# Reshaping a minibinder against a PIN domain

An aspartate stands among leucines and alanines on a helical face of the target, a PIN domain-containing protein from the Terrabacteria group. A 94-residue minibinder lays its strands across this face. Every structure here is a computer model, and every verdict on binding is a prediction drawn from it, not a measurement.

Target: MNEMDVRLKEVCVDACLVVKLVINEPDSALADALFAWWQEQGVQLIAPVFCPVEIDSVIRRRTVITTPEERLTPEQAEIAFEAVQAIPLKTISVPGQRRRGWELAKELKLPVVYDSHYLALAELRNCDFWTSDARLYNNVKGRLPYVHLLSEFASELMR

Starting binder: MIMRKIKNYVDVDEVKEIVKEEYEDEDVIKGYLSLLEKVKEVAKEEGKPIRKLLIYVDKLENGSVAGKAFLKFDDSLIMFFYNPRTKKVRVLRK

Predicted starting complex, target first:
Amino acid sequence: MNEMDVRLKEVCVDACLVVKLVINEPDSALADALFAWWQEQGVQLIAPVFCPVEIDSVIRRRTVITTPEERLTPEQAEIAFEAVQAIPLKTISVPGQRRRGWELAKELKLPVVYDSHYLALAELRNCDFWTSDARLYNNVKGRLPYVHLLSEFASELMR
Amino acid sequence: MIMRKIKNYVDVDEVKEIVKEEYEDEDVIKGYLSLLEKVKEVAKEEGKPIRKLLIYVDKLENGSVAGKAFLKFDDSLIMFFYNPRTKKVRVLRK
């Protein structure tokens, strides 16, 4: 393969990971560092076409959660909503993704298909998938080697 | 909506003293001032009217500091991320 013809390396990211860029959470400093590393490497961020709606739902839910110290003000939510749109996230759908997402949900015994669409996209694009969802990660580790948990990056930073 | 604008450019040292009066954690203060300094630098380079500026710096439960800033113009938004390890600010713009 001629390396000069290679365009952008891709990485698939889920909504919970993207949210950490626009809302401070316990692991936001780690997420910020991971995205900074991808930016330095010229990596293209990809996600399923519904990812922005999931992000919007997370932000909206943070305005009404029961834990007052974690609750966003309307101003914070508005700027988070706008900031997400400035992140260079490419939302795409590829041939076979719907079928593969369905099959993956059955194979992994997932009760819904949103996560399996991320998994399918990453598999079909032959790229890594990064998440901060430890339950999803533990469900698939050892079976889907392209899936990574945000906390894995902490080992890289501690060196 | 609330529009935060740097109406009167304040010397960094004056802002530093104001922030110290508002916050007691030195790591949080450092993060805030580092973000503000970088925002001022970038805003000067852009030379456009600022519509909104938000700066967030928090000490997280694990003891680390997370810091972000959002600088909004009419046609764009620039994000800033504070790295507590290097004490540097990364800029993300479209």

Each variant adds binder mutations to the parent, the best design so far, and is compared with it.

## R4K + F70Y

Binder Arg4 has no lasting contact, while Phe70 rests on target Val22, Ile79 and Ala83. What does R4K + F70Y do?

Predicted binding is weaker. Tyr70 keeps those neighbors and hydrogen-bonds to the Val22 backbone, and Lys4 stays uninvolved. The contacts do not explain the decline.

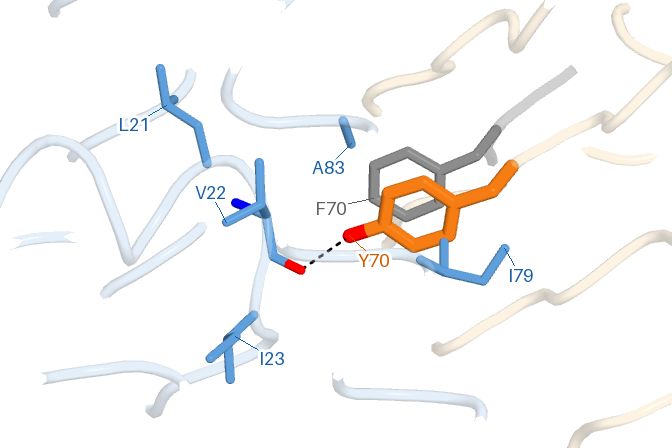
F70Y near target Val22, Ile79 and Ala83, with the old side chain gray, the new one orange and target residues blue. The close-ups each come from a single predicted structure, whose polar contacts are dashed; only those that persist from model to model count as bonds in the text.

## E61P + N62D

In a binder loop, Glu61 has no steady partner and Asn62 grazes target Pro26. Does E61P + N62D matter?

It does: predicted binding is stronger, and both mutations enter the parent. Contacts at these positions are unchanged. Proline may stiffen the loop, but neither mutation is tested alone.

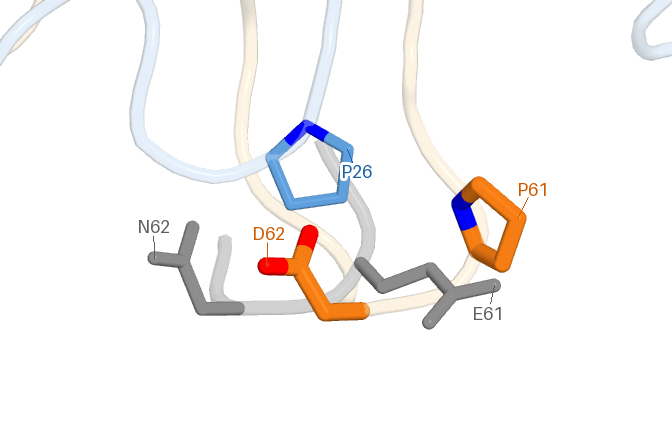
E61P + N62D near target Pro26.

## M1G + Y56F

Binder Met1 brushes target Glu70 and Gln76, while Tyr56 lies against Gln76 and makes a backbone hydrogen bond with Asn24. What follows from M1G + Y56F?

Predicted binding is much stronger, and this becomes the parent. Gly1 makes no steady contact, and Phe56 sits against Asn24. The binder shifts, giving up hydrogen bonds to Asn24 while its Leu60 reaches target Leu30, Ala33 and Leu157. That hydrophobic contact plausibly drives the gain.

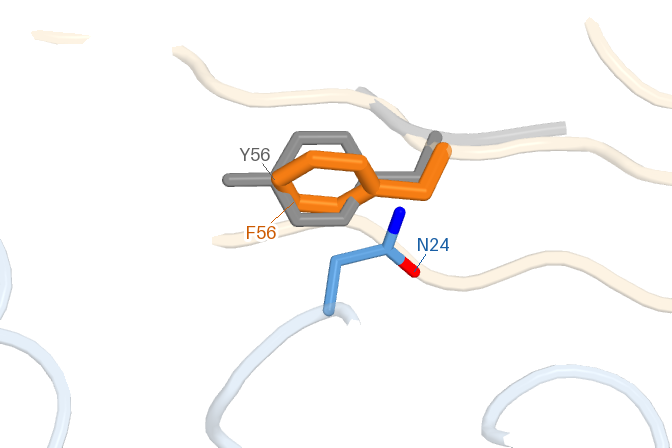
Y56F beside target Asn24, with the old binder laid onto the new pose.

## L92M + R93Y

Binder Leu92 touches target Phe35, and Arg93 skims Ala86. How does L92M + R93Y fare?

Predicted binding hardly moves, so the parent stays. Met92 keeps Phe35 and adds target Pro88, while Tyr93 remains peripheral. Position 92 seems to accept either greasy side chain.

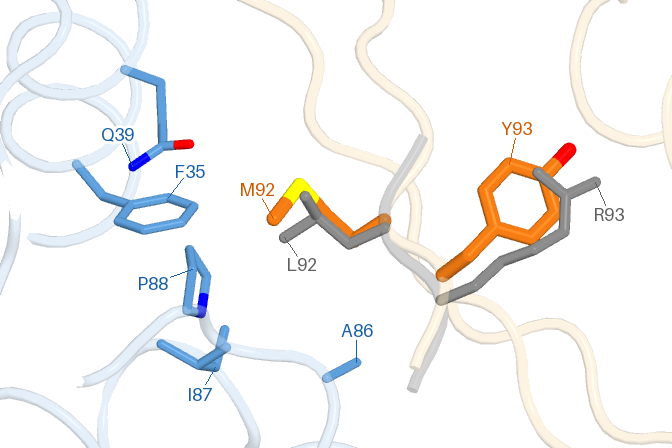
L92M + R93Y near target Phe35, Ala86 and Pro88.

## K52S + P61V

Binder Lys52 forms a salt bridge with target Glu75, and Pro61 now rests on Ala154 and Met158. What happens with K52S + P61V?

The variant has much weaker predicted binding. Neither new residue holds a contact, and the binder moves, pulling its Leu60 off target Leu30 and Ala33. Either mutation could be responsible.

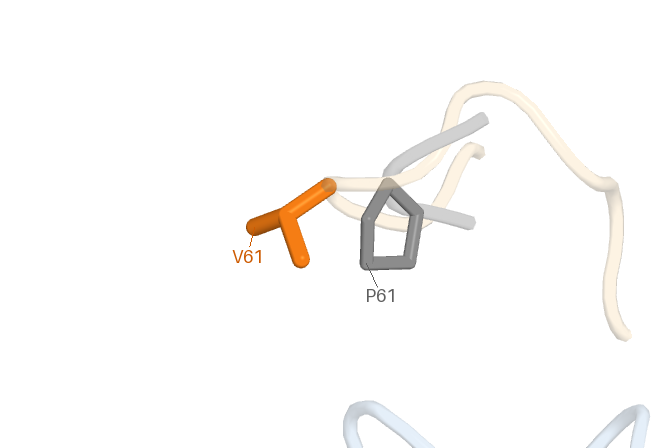
P61V, with the old binder laid onto the new pose and no target residue close enough to draw.

## K52A + L60I

Binder Lys52 pairs with target Glu75, and Leu60 contacts Ala29, Leu30, Ala33 and Leu157. Where does K52A + L60I lead?

To stronger predicted binding and a new parent. Ala52 only grazes the target, and Ile60 keeps Ala29 and Leu157. Binder Lys68 gains a hydrogen bond to the target Ile23 backbone, and Ala66 meets Ala33, suggesting better seating. The salt bridge appears dispensable, which casts suspicion on P61V in the previous variant.

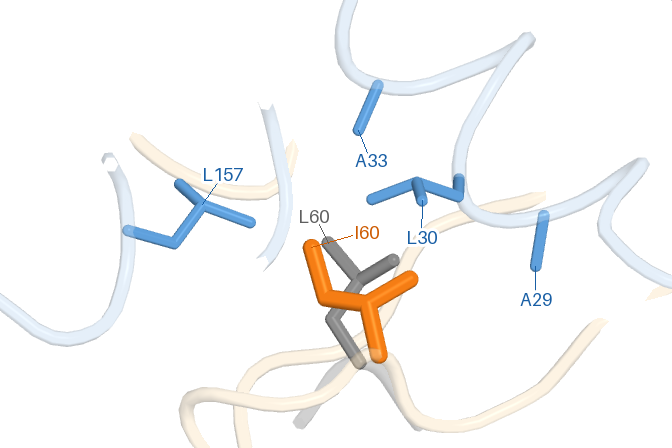
L60I among target Ala29, Leu30, Ala33 and Leu157.

## F56Y + D62N

Binder Phe56 touches target Asn24, and Asp62 touches Leu157. What if F56Y + D62N restores the starting residues?

Predicted binding is about the same, and the parent stands. Both contacts persist, though a few elsewhere lapse. Neither earlier mutation seems essential once the binder sits this way.

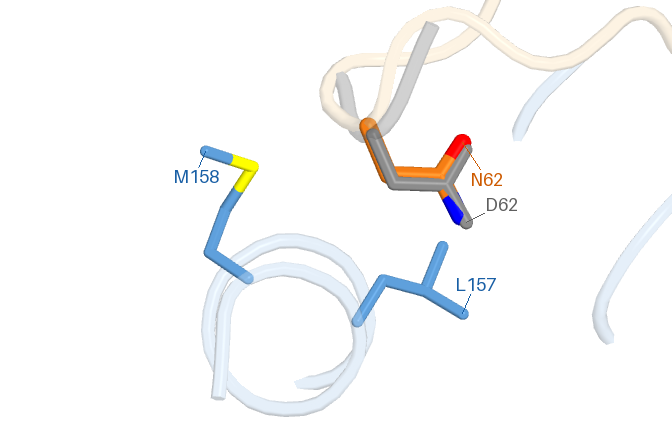
D62N near target Leu157 and Met158.

## D58L + L77S

Binder Asp58 barely reaches target Ala29, whereas Leu77 covers Ile79, Glu82 and Ala83. What comes of D58L + L77S?

Predicted binding is far weaker, with no trustworthy pose from which to read contacts. Small, polar serine probably cannot replace leucine on that helix, though Leu58 may share the blame.

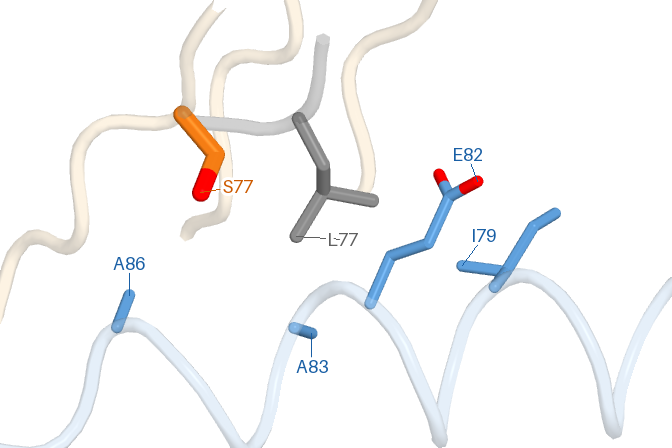
L77S with target Ile79, Glu82, Ala83 and Ala86.

## D58Q + K72L

Binder Asp58 skirts target Ala29, and Lys72 makes a salt bridge with Glu82. How does D58Q + K72L compare?

It weakens predicted binding. Gln58 reaches Ala29 and Leu72 meets target Ile79, but binder Leu54 and Leu77 lose Ile79. Although binder Lys94 takes over the bridge to Glu82, the rearranged packing may fit less well.

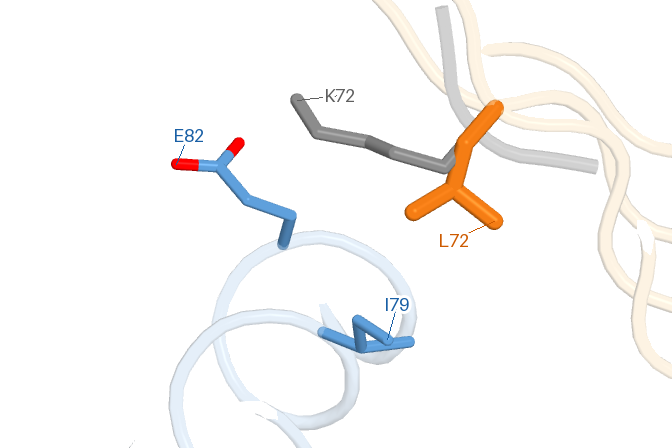
K72L beside target Ile79 and Glu82.

## K68L + M79L

Binder Lys68 hydrogen-bonds to the backbone of target Lys20, Leu21 and Ile23 and forms a salt bridge with Asp32. Binder Met79 lies on target Ala83, Ala86 and Ile87. What is the effect of K68L + M79L?

Predicted binding becomes much weaker. Leu68 still touches Leu21 and Asp32, Leu79 only brushes Ala86 and Pro88, and the pose shifts. Leucine offers neither charge nor side-chain hydrogen bonds, a likely cost alongside the lost methionine packing.

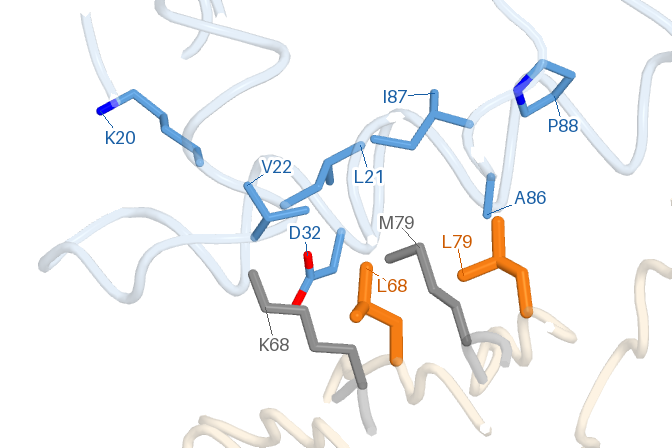
K68L + M79L with target Lys20, Leu21, Asp32, Ala86 and Pro88.

## I60A + M79F

Binder Ile60 sits on target Ala29 and Leu157, and Met79 spans Ala83, Ala86 and Ile87. What does I60A + M79F bring?

Much weaker predicted binding. Ala60 loses Leu157, and Phe79 retains only Ile87. Alanine is probably too short, and a rigid ring may follow the surface less well than flexible methionine.

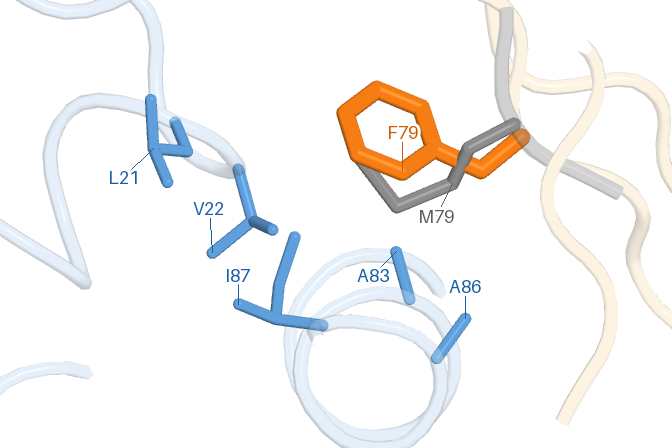
M79F near target Ala83, Ala86 and Ile87.

## D62E + K68R

Binder Asp62 touches target Leu157, while Lys68 links Asp32 to the backbone of Lys20, Leu21 and Ile23. How do the longer side chains of D62E + K68R do?

Predicted binding comes out weaker. Yet Arg68 keeps all of lysine's partners and Glu62 adds target Met158. Binder Leu77 slips off target Glu82, but the contacts give no clear cause.

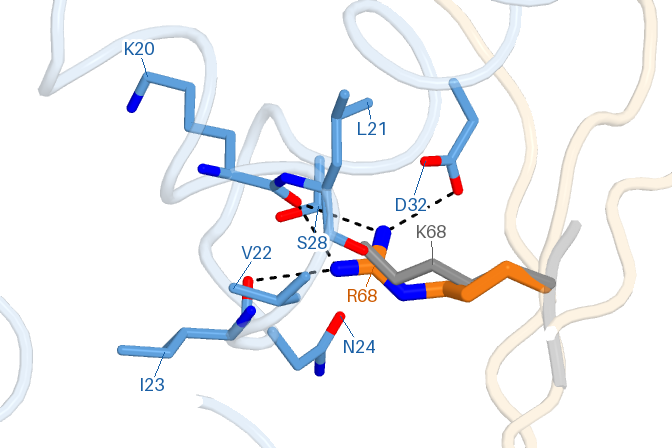
K68R with target Lys20, Leu21, Ile23 and Asp32.

## P84A + L92R

Binder Pro84 rests on target Ala33, and Leu92 on Phe35. What changes with P84A + L92R?

The model predicts far weaker binding. Ala84 loses its contact, and Arg92 leaves Phe35 for target Pro88 and a hydrogen bond with Gln39. That bond apparently cannot repay two lost nonpolar contacts.

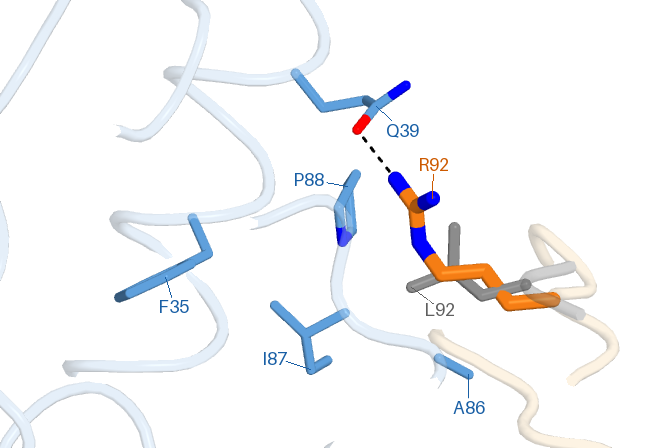
L92R near target Phe35, Gln39 and Pro88.

## L77K + M79V

Together, binder Leu77 and Met79 cover target Ile79, Glu82, Ala83, Ala86 and Ile87. How does L77K + M79V turn out?

Predicted binding is much weaker. Lys77 touches only Glu82, and Val79 scarcely reaches Ala86. Uncovering the hydrophobic stretch is the likely cost.

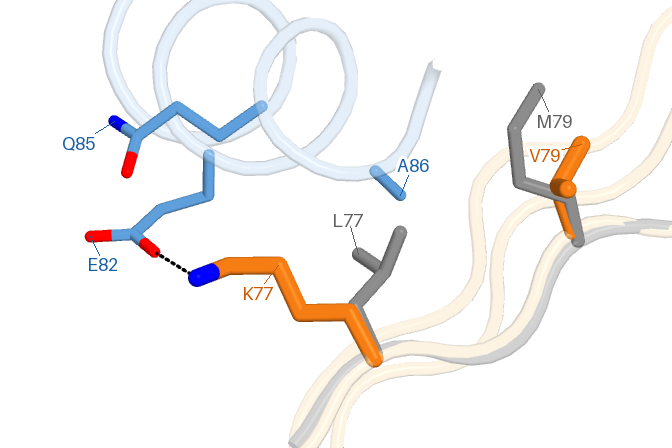
L77K + M79V near target Glu82 and Ala86, with the old binder laid onto the new pose.

## F56T + K68R

Binder Phe56 leans on target Asn24, and Lys68 engages Asp32 and the nearby backbone. What results from F56T + K68R?

Predicted binding is essentially unchanged, so neither mutation is kept. Both new residues hydrogen-bond to Asn24, and Arg68 retains Asp32 and two backbone partners. Arginine thus looks workable in this pairing, and position 56 need not be aromatic.

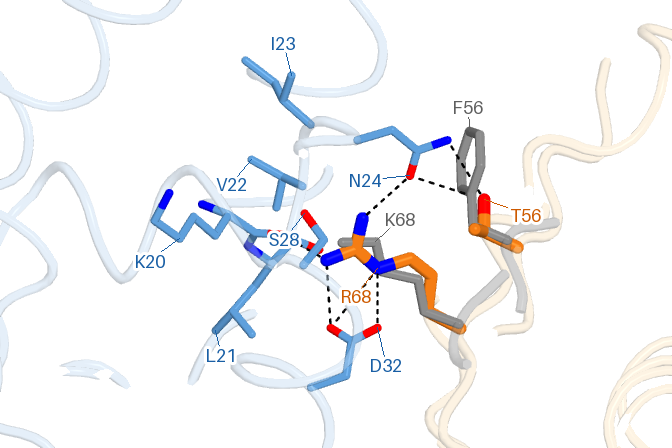
F56T + K68R around target Leu21, Asn24 and Asp32.

## K68Q + K94T

Binder Lys68 holds target Asp32 and three backbone groups, while Lys94 hydrogen-bonds to Gln85. What does K68Q + K94T do?

This pair makes predicted binding weaker. Gln68 hydrogen-bonds to Asp32 and the Leu21 backbone but cannot form a salt bridge, and Thr94 loses Gln85. Neutral glutamine seems only a partial substitute, though either loss could count.

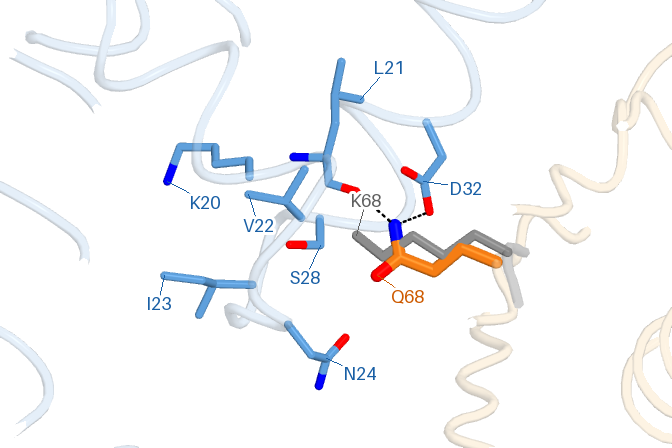
K68Q near target Leu21 and Asp32.

## D62N + A66D

Binder Asp62 contacts target Leu157, and Ala66 fits against Ala29 and Ala33. What follows from D62N + A66D?

Far weaker binding is predicted. Asp66 lands beside target Asp32, Asn62 moves to Met158, and binder Ile60 loses Leu157. Since D62N was tolerated earlier, repulsion between the aspartates is the likelier cause.

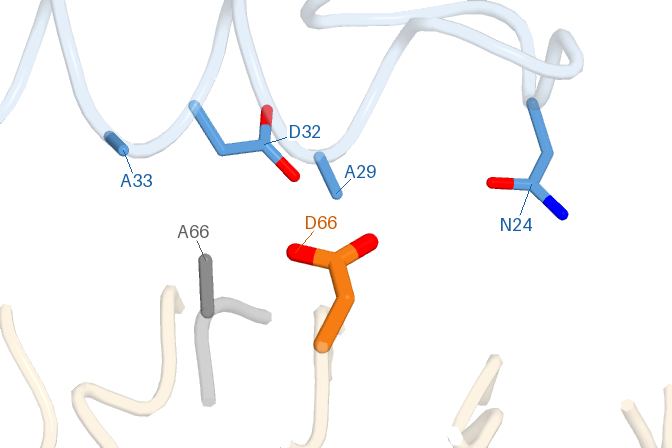
A66D beside target Ala29, Asp32 and Ala33.

## K5R + F70Y

Binder Lys5 forms a salt bridge with target Glu75, and Phe70 lies on Val22, Ile79 and Ala83. How does K5R + F70Y fare?

Predicted binding stays level, and the parent remains. Arg5 preserves the bridge. Tyr70 hydrogen-bonds to the target Leu21 and Val22 backbone, while binder Lys68 loses its bonds to Leu21 and Ile23, so gains and losses may cancel.

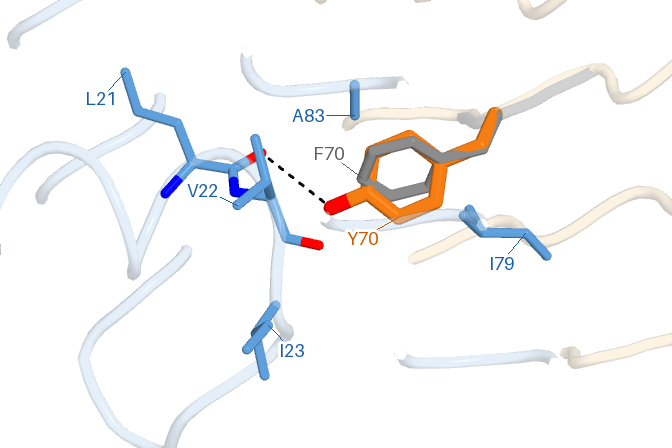
F70Y near target Leu21, Val22 and Ile79.

## The best design

The best design carries M1G + K52A + Y56F + L60I + E61P + N62D. Its interface is modeled with confidence, and its predicted binding is much stronger than at the start.

Final binder: GIMRKIKNYVDVDEVKEIVKEEYEDEDVIKGYLSLLEKVKEVAKEEGKPIRALLIFVDKIPDGSVAGKAFLKFDDSLIMFFYNPRTKKVRVLRK

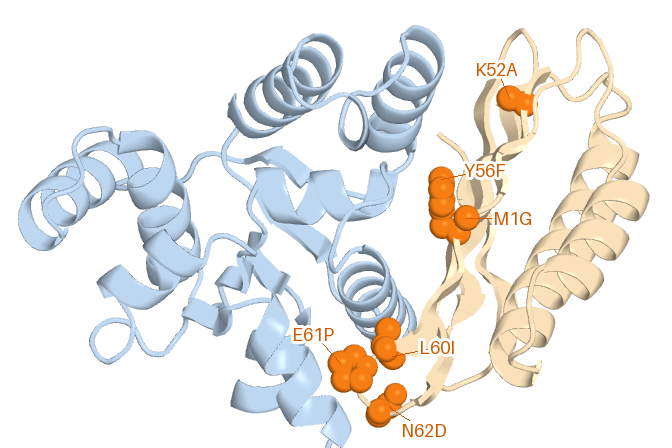
The final complex, with the target pale blue, the binder pale orange and side chains that differ from the start as orange spheres.

## What this target wants

Because mutations came in pairs, these preferences are inferences. The predictions favor a positive side chain at binder position 68, preferably lysine, joining target Asp32 to the backbone around Leu21. Nearby position 66 suits small, uncharged alanine.

Around this anchor they favor hydrophobic cover: binder Phe70, Leu77 and Met79 along target Ile79 to Ile87, isoleucine or leucine at 60 against Leu157, and leucine or methionine at 92 against Phe35. Binder prolines at 61 and 84 and Lys72, paired with target Glu82, look worth keeping, while 56 allows more variety.

The predictions disfavor an acid beside target Asp32, a neutral residue at binder position 68, reshaping binder Met79, and trading nonpolar packing for small or charged side chains. An extra hydrogen bond is no guarantee of stronger predicted binding.